The starting design was a 120-residue nanobody directed at an intein-encoded DNA endonuclease-like protein from Pedobacter, possibly a single domain of it.

Target sequence: MSNATSLPFEICTKVISEVEVGEVVANLGKILEIEEAPQAYCLVIERLGEKQVIKFEKHTLLILISNENVIHMNMEGEI

Starting nanobody: QVQLQESGGGLVQAGGSLRLSCAASGRTSSIELMAWFRQTPGKEREFVAAIYWSSGDTLYADSVKGRLTISRGNAKNTVSLQMNVLKPDDTAVYYCAALAEDSDLQKSYWGQGTQVTVSS

A model of the two together, with the target as the first chain:
């Protein structure tokens, strides 16, 4: 059995206007805060316990990592 | 500030192979990553693969793992997508994308797309 068959996350993309706090940006980390400014989105991202602020042009597509099994359980239980 | 040019698309039979290439020009020193996306009519663009410029780390969509490989090309500021064991479901327009920093702002750049058609 290779580790490539391990559950439980998937990769998806979202336009930055649609991302939410708690989502994980691939290779960057977990979104802690989102601030929309006139020309950009400012994200506070945590990686390995450290925070950084990264500015993105509006309409940027972000590559996200999500836990599909956890997301399905939460959505079903709360809807 | 960054221009992207795809090449290598075309018609191929199922089970066949194709190699896409994307050349970046302009202000290429600020590129953080390059990626491939694909799109079929009536659907949103789907992530295929990315390569992070400094580390060389790669990331793949589950649907293409083991069949498609992103790598740096032989030419400067070029990435390639080696596509093996192609399936009709791989038929799409393939777009090259780059994320590059300009004055502390991360910006997205896109190529014009190249058609890949996989016939049975």
């Amino acid at each position: 059995m290779s580790n490539a068959t391990s559950l439980p996350f998937e990769i998806c993309t979202k336009v930055i206007s649609e991302v939410e706090v708690g989502e994980v940006v691939a290779n960057l980390g977990k979104i802690l805060e989102i601030e929309e400014a006139p020309q950009a989105y400012c994200l506070v991202i945590e990686r390995l316990g450290e925070k950084q602020v990264i500015k993105f042009e509006k309409h940027t597509l972000l590559i996200l990592i999500s836990n599909e099994n956890v997301i399905h359980m939460n959505m079903e239980g709360e809807i | 500030q960054v221009q992207l040019q795809e090449s290598g698309g075309g018609l191929v039979q199922a089970g066949g192979s194709l190699r896409l290439s994307c050349a970046a020009s302009g202000r290429t020193s600020s590129i953080e990553l390059m990626a491939w996306f694909r799109q079929t009519p009536g659907k949103e663009r789907e992530f295929v693969a990315a390569i992070y410029w400094s580390s060389g780390d790669t990331l793949y969509a589950d649907s293409v793992k083991g069949r498609l490989t992103i790598s740096r090309g032989n030419a400067k500021n070029t990435v390639s997508l080696q596509m093996n064991v192609l399936k009709p479901d791989d038929t799409a327009v393939y777009y090259c994308a780059a994320l590059a920093e300009d004055s502390d702002l991360q910006k997205s750049y896109w190529g014009q797309g190249t058609q890949v058609t996989v016939s049975s």

All structures and binding outcomes here were predicted, not measured. Residues are numbered sequentially along each chain, not by an antibody scheme.

The nanobody's CDR3 lay along a target strand, with Gln106 hydrogen bonding backbone to backbone with target Lys55 and Glu57. CDR2 touched target Ile11 and Asn27, while framework residues Phe37, Phe47 and Trp110 covered target Thr13, Ile11, Ile63 and Leu61. Each design was compared with the parent sequence, the best one so far.

## Design 1

Y52I+L59I+L105V changed CDR2 residues Tyr52 and Leu59, which touched target Asn27 and Ile11 respectively, and CDR3 Leu105, which lay against target Lys55, Phe56 and Glu57. In the computational screen, the combination was predicted to weaken binding. All three replacements kept the same partners, so the contacts did not explain the loss.

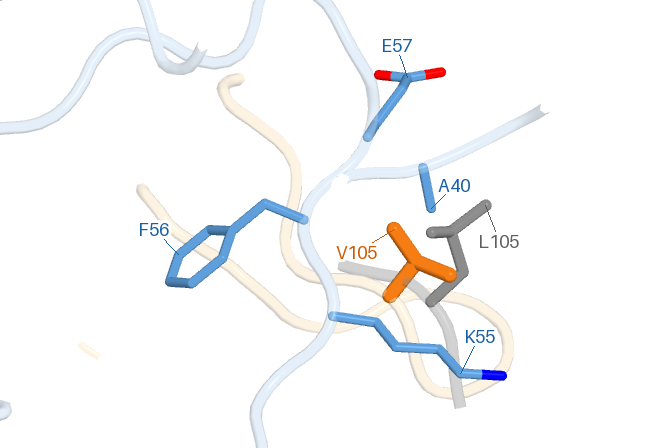
L105V near target Lys55, Phe56 and Glu57, with the old side chain gray, the new one orange and target residues blue. The close-ups each come from a single predicted structure, whose polar contacts are dashed; the text counts only contacts that most of the models share.

## Design 2

Y52I+Q106L+S108T paired the same CDR2 mutation with two in CDR3, where Gln106 packed against target Phe56 and Ser108 only grazed target Glu57, Thr60 and Leu61. This design was predicted to outperform the parent sequence and replaced it.

Ile52 stayed on target Asn27. Leu106 kept the backbone bonds, added one to target Thr60, and nestled among target Leu28, Ile54 and Phe56, a nonpolar group that plausibly suits leucine better than glutamine. Thr108 hydrogen bonded to the target Leu61 backbone. The pose shifted, bringing binder Glu32 into hydrogen bonds with target Asn27 and binder Leu33 onto target Ile63. No single mutation could be credited.

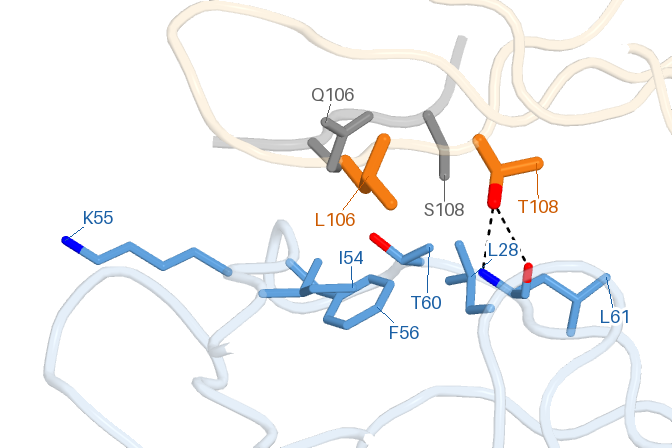
Q106L and S108T with target Leu28, Ile54, Phe56, Thr60 and Leu61.

## Design 3

D57S replaced a CDR2 aspartate that had no stable target contact. The modelled association seemed to hold, and the parent sequence stayed. Serine made no lasting contact either, suggesting that this charge mattered little, although binder Leu59 lost a contact with target Phe9.

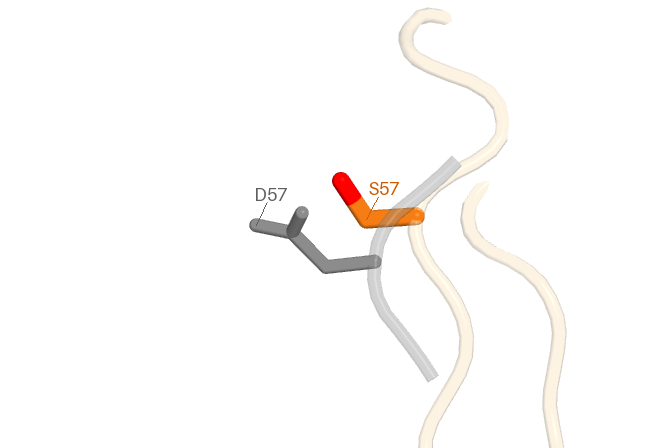
D57S, with no target residue close enough to draw.

## Design 4

S54G removed a CDR2 side chain that brushed target Asn27 and Arg47. The variant was about equal to the parent sequence in predicted binding and was not kept. Glycine made no stable contact, so the serine apparently contributed little in this pose.

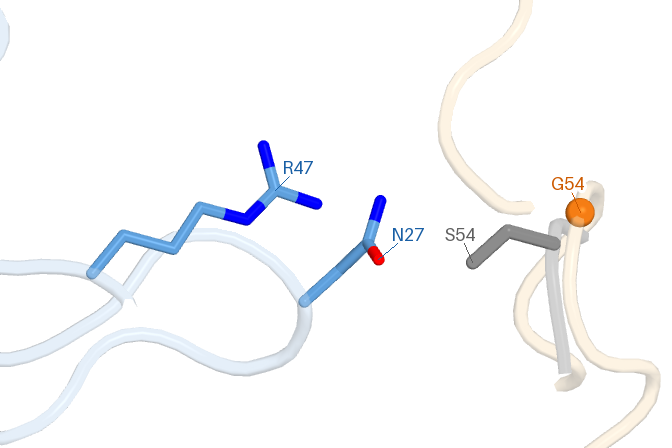
S54G beside target Asn27 and Arg47.

## Design 5

T58D+L59H+L106I altered binder Thr58, which grazed target Phe9, Leu59, which rested on target Phe9 and Ile11, and the nestled Leu106. The screen predicted much weaker binding. Asp58 had no stable contact, His59 kept its partners, and Ile106 lost target Leu28 and Ile54. Poorer nonpolar packing was a possible cause, but the three effects were entangled.

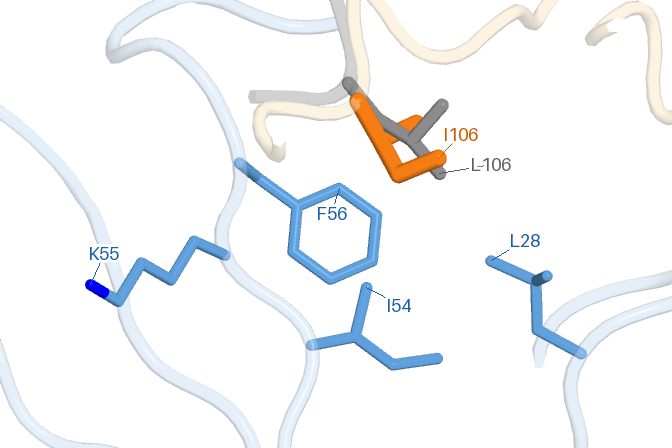
L106I with target Leu28, Ile54, Lys55 and Phe56.

## Design 6

L106I alone tested the leucine lying against target Leu28, Ile54 and Phe56. This binder was expected to underperform the parent sequence. Isoleucine kept the backbone bonds and Phe56 but again missed the other two, and binder Leu59 lost target Phe9. Branching nearer the backbone probably shortened its reach. The drop was smaller than in Design 5, suggesting that T58D, L59H or both had added a cost.

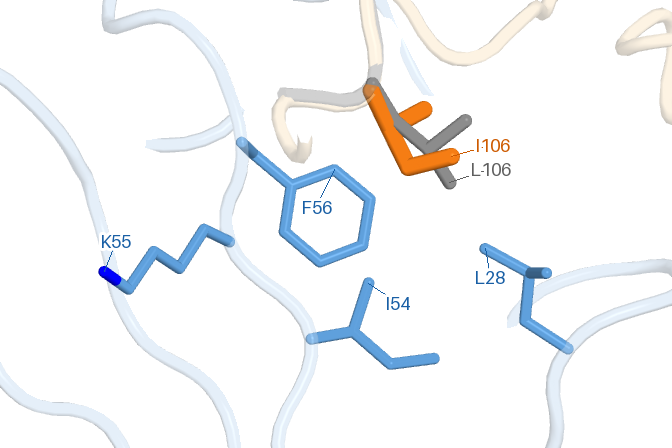
L106I alone, facing target Leu28, Ile54 and Phe56.

## Design 7

A50Y enlarged a CDR2 alanine that lay just within reach of target Ile63. The modelled association deteriorated sharply. Tyrosine packed against target Ala26 and Ile63, but the pose moved, and binder Glu32 and Leu33 lost their holds on target Asn27 and Ile63. The ring probably needed more room than was available.

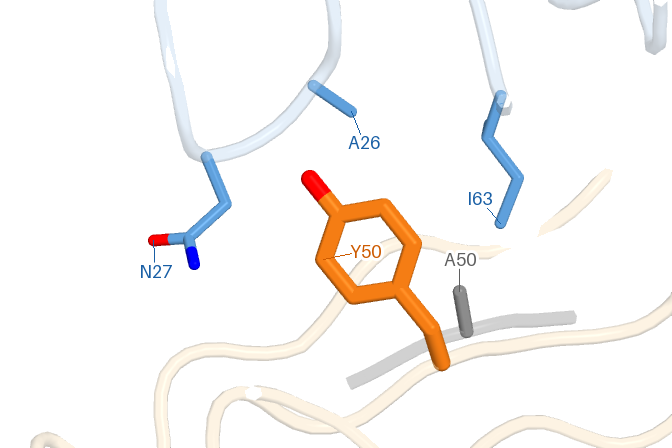
A50Y with target Ala26, Asn27 and Ile63.

## Design 8

L105Q+L106W+T108Y replaced both CDR3 leucines along the target strand and the threonine bonded to target Leu61. The variant was predicted to be a far weaker binder than the parent sequence. It could not be placed reliably, so its contacts were unknown, though two large rings may have crowded the strand.

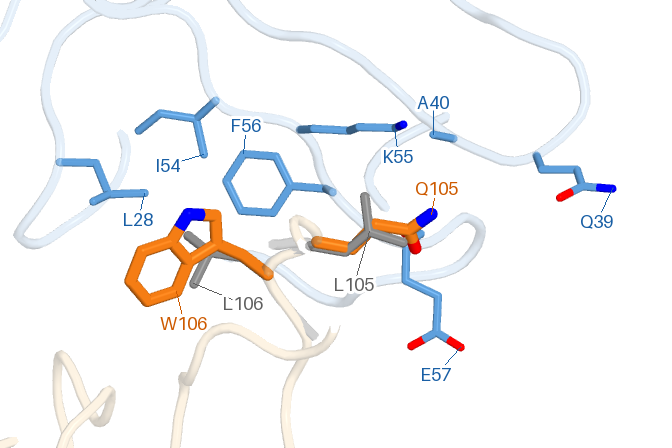
L106W and L105Q near target Leu28, Ile54, Lys55, Phe56 and Glu57.

## Design 9

S54M+L59R+K107E changed binder Ser54 beside target Asn27, Leu59 on target Phe9 and Ile11, and CDR3 Lys107 against target Glu57. The screen predicted a large loss of binding. Again there was no trustworthy pose. Arginine on a nonpolar patch and glutamate beside another glutamate were plausible liabilities, but neither was isolated.

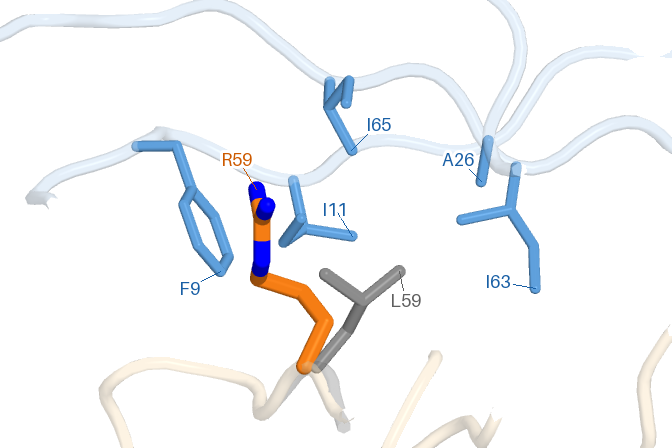
L59R laid onto the earlier design's pose, near target Phe9, Ile11, Ile63 and Ile65.

## Design 10

L106G removed the side chain that met target Leu28, Ile54 and Phe56. This binder fell far below the parent sequence in predicted binding. The backbone hydrogen bonds survived, but the packing vanished. Together with L106I, this suggested that the position depended on filling the nonpolar site, though glycine's flexibility may also have hurt.

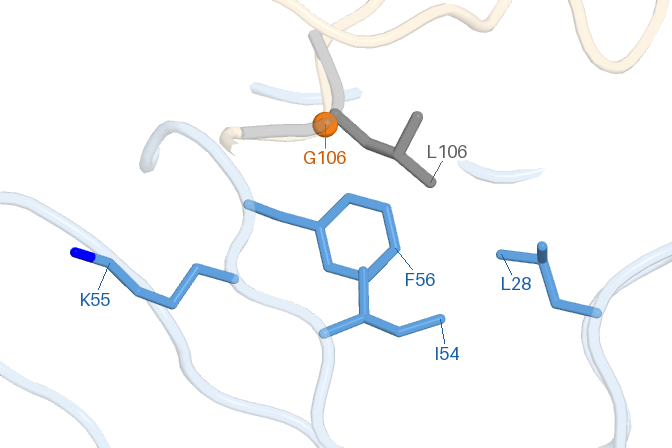
L106G with target Leu28, Ile54, Lys55 and Phe56.

## Design 11

L99I swapped a CDR3 leucine resting on target Leu62 for its isomer. The computed association worsened greatly. Isoleucine lost Leu62 and merely skimmed target Leu61, so shape seemed to matter beyond hydrophobicity.

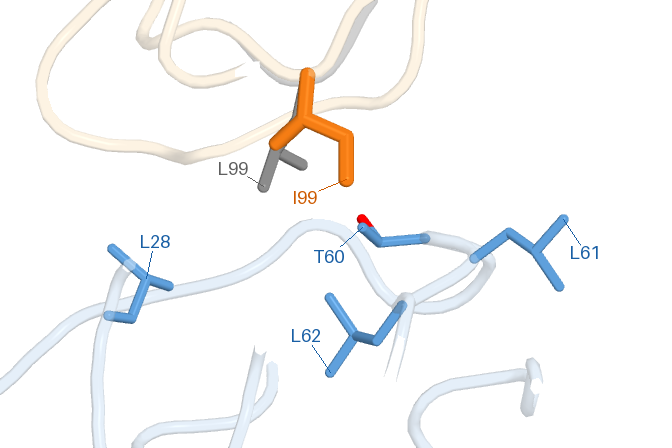
L99I near target Thr60, Leu61 and Leu62.

## Design 12

L105V shortened the leucine lying against target Lys55, Phe56 and Glu57. The variant was comparable to the parent sequence in predicted binding and was not adopted. Valine kept all three partners despite a shift in pose, so a smaller nonpolar residue apparently sufficed.

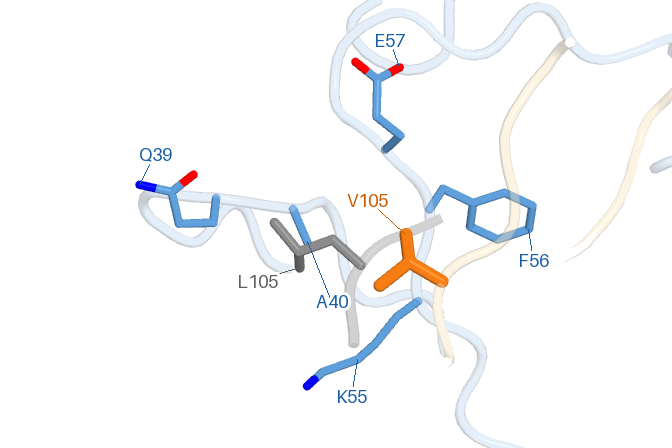
L105V with target Ala40, Lys55, Phe56 and Glu57.

## Design 13

I52L changed the CDR2 isoleucine touching target Asn27. The screen predicted stronger binding, and this design became the parent sequence. Leucine reached target Ala26 as well as Asn27. Binder Glu32 gained a salt bridge to target Arg47 and binder Ser54 a hydrogen bond to target Asn27, while binder Leu59 left target Phe9. Leucine's shape probably let the neighboring loops seat better.

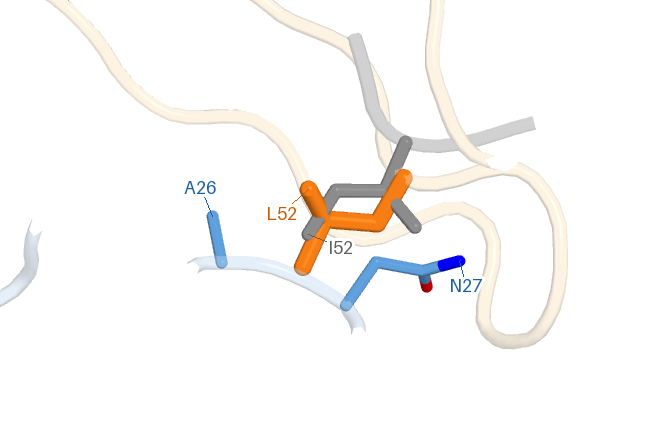
I52L against target Ala26 and Asn27.

## Design 14

L52K put a positive charge where leucine met target Ala26 and Asn27. This binder was expected to trail the parent sequence by a wide margin. Lysine kept Asn27, lost Ala26 and came close to target Arg47, which likely repelled it. Binder Leu33 gained contact with target Asn27, but binder Ser54 lost its hydrogen bond there.

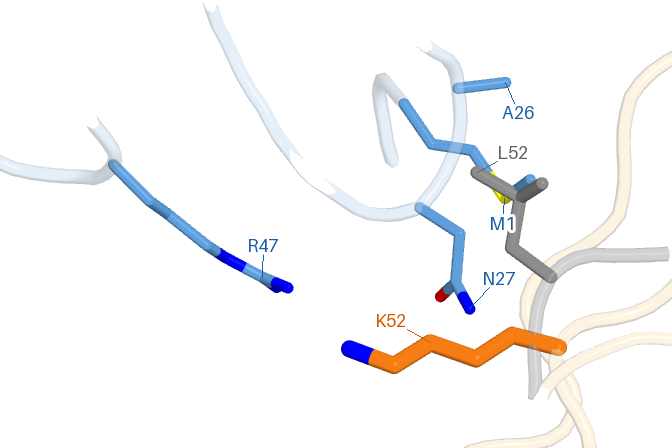
L52K with target Ala26, Asn27 and Arg47.

## Design 15

L59I+L105K+L106N replaced binder Leu59, now on target Ile11 and Ile65, Leu105, on target Lys55 and Phe56, and Leu106 in its nonpolar site. The modelled association deteriorated severely. Neither new CDR3 residue held a stable contact, and the backbone pairing at position 106 disappeared. In the shifted pose, Ile59 met target Asn27 and Ile63, and binder Phe47 left target Thr13. The polar side chains probably unseated CDR3, though neither was tested alone.

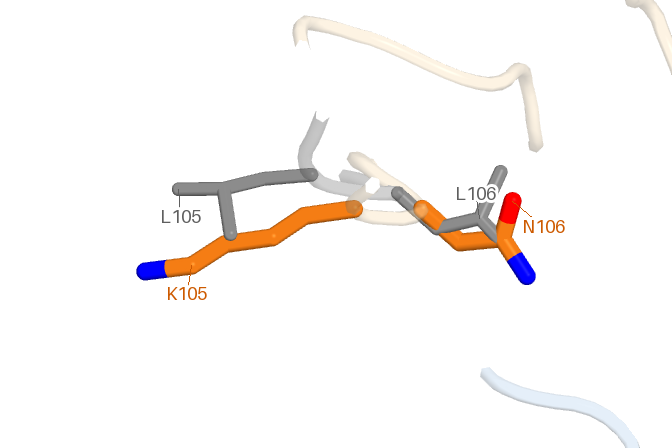
L106N and L105K, with the old binder laid onto the new pose and no target residue close enough to draw.

## Design 16

S54G+L59A+L99N altered binder Ser54, now bonded to target Asn27, Leu59, on target Ile11 and Ile65, and Leu99, on target Leu62. The variant was a much weaker predicted binder than the parent sequence.

Gly54 lost the hydrogen bond, Ala59 kept only Ile11, and Asn99 traded Leu62 for a bond to the target Leu61 backbone. The pose shifted: binder Thr108 packed against target Leu61, but binder Glu32 lost its salt bridge and a hydrogen bond, and binder Leu33 left target Ala26. The new contacts apparently could not offset these losses.

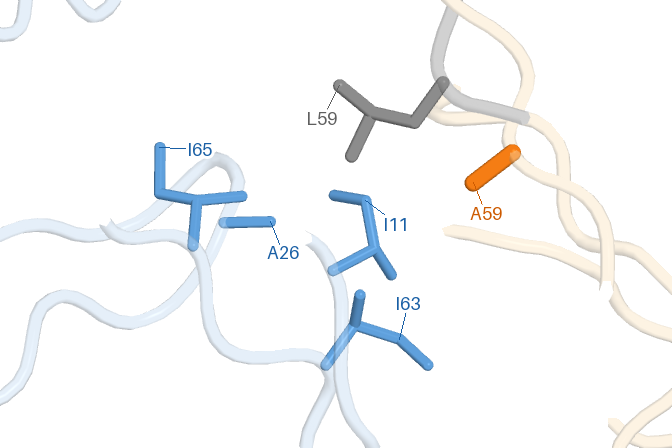
L59A near target Ile11, Ala26, Ile63 and Ile65.

## What the predictions favored

Design 13 was the best overall, carrying Y52L+Q106L+S108T relative to the start. It was predicted to bind far better than the starting nanobody, with a confidently modelled interface.

Final sequence: QVQLQESGGGLVQAGGSLRLSCAASGRTSSIELMAWFRQTPGKEREFVAAILWSSGDTLYADSVKGRLTISRGNAKNTVSLQMNVLKPDDTAVYYCAALAEDSDLLKTYWGQGTQVTVSS

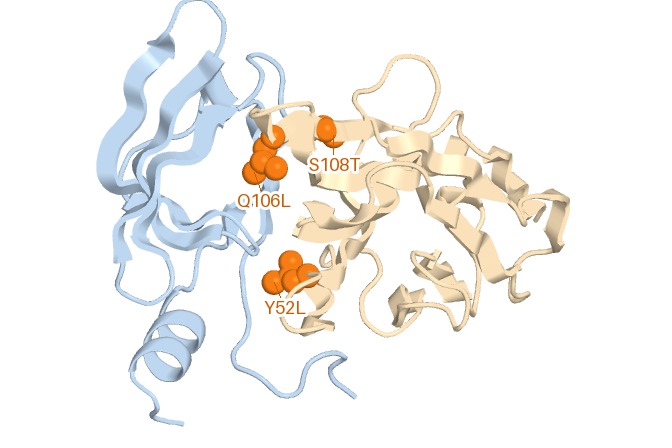
The final complex, with the target pale blue, the binder pale orange and side chains that differ from the start as orange spheres.

The predictions favored a CDR3 paired backbone to backbone with target Lys55 and Glu57, with leucine at binder position 106 reaching target Leu28, Ile54 and Phe56, and leucine at 99 on target Leu62. Position 105 accepted leucine or valine. Binder Lys107 formed a salt bridge with target Glu57, and binder Thr108 bonded to the target Leu61 backbone, though neither was tested alone.

Around target Ala26, Asn27 and Arg47, the models preferred leucine at binder position 52, accompanied by polar contacts from binder Glu32 and Ser54. Binder Leu33, Leu59 and the framework aromatics covered the largely nonpolar strand surface.

The predictions argued against bulk at binder position 50, positive charge at 52, isoleucine at 99 or 106, and stripping the side chain from 106. On this target, even leucine and isoleucine were not interchangeable in the models.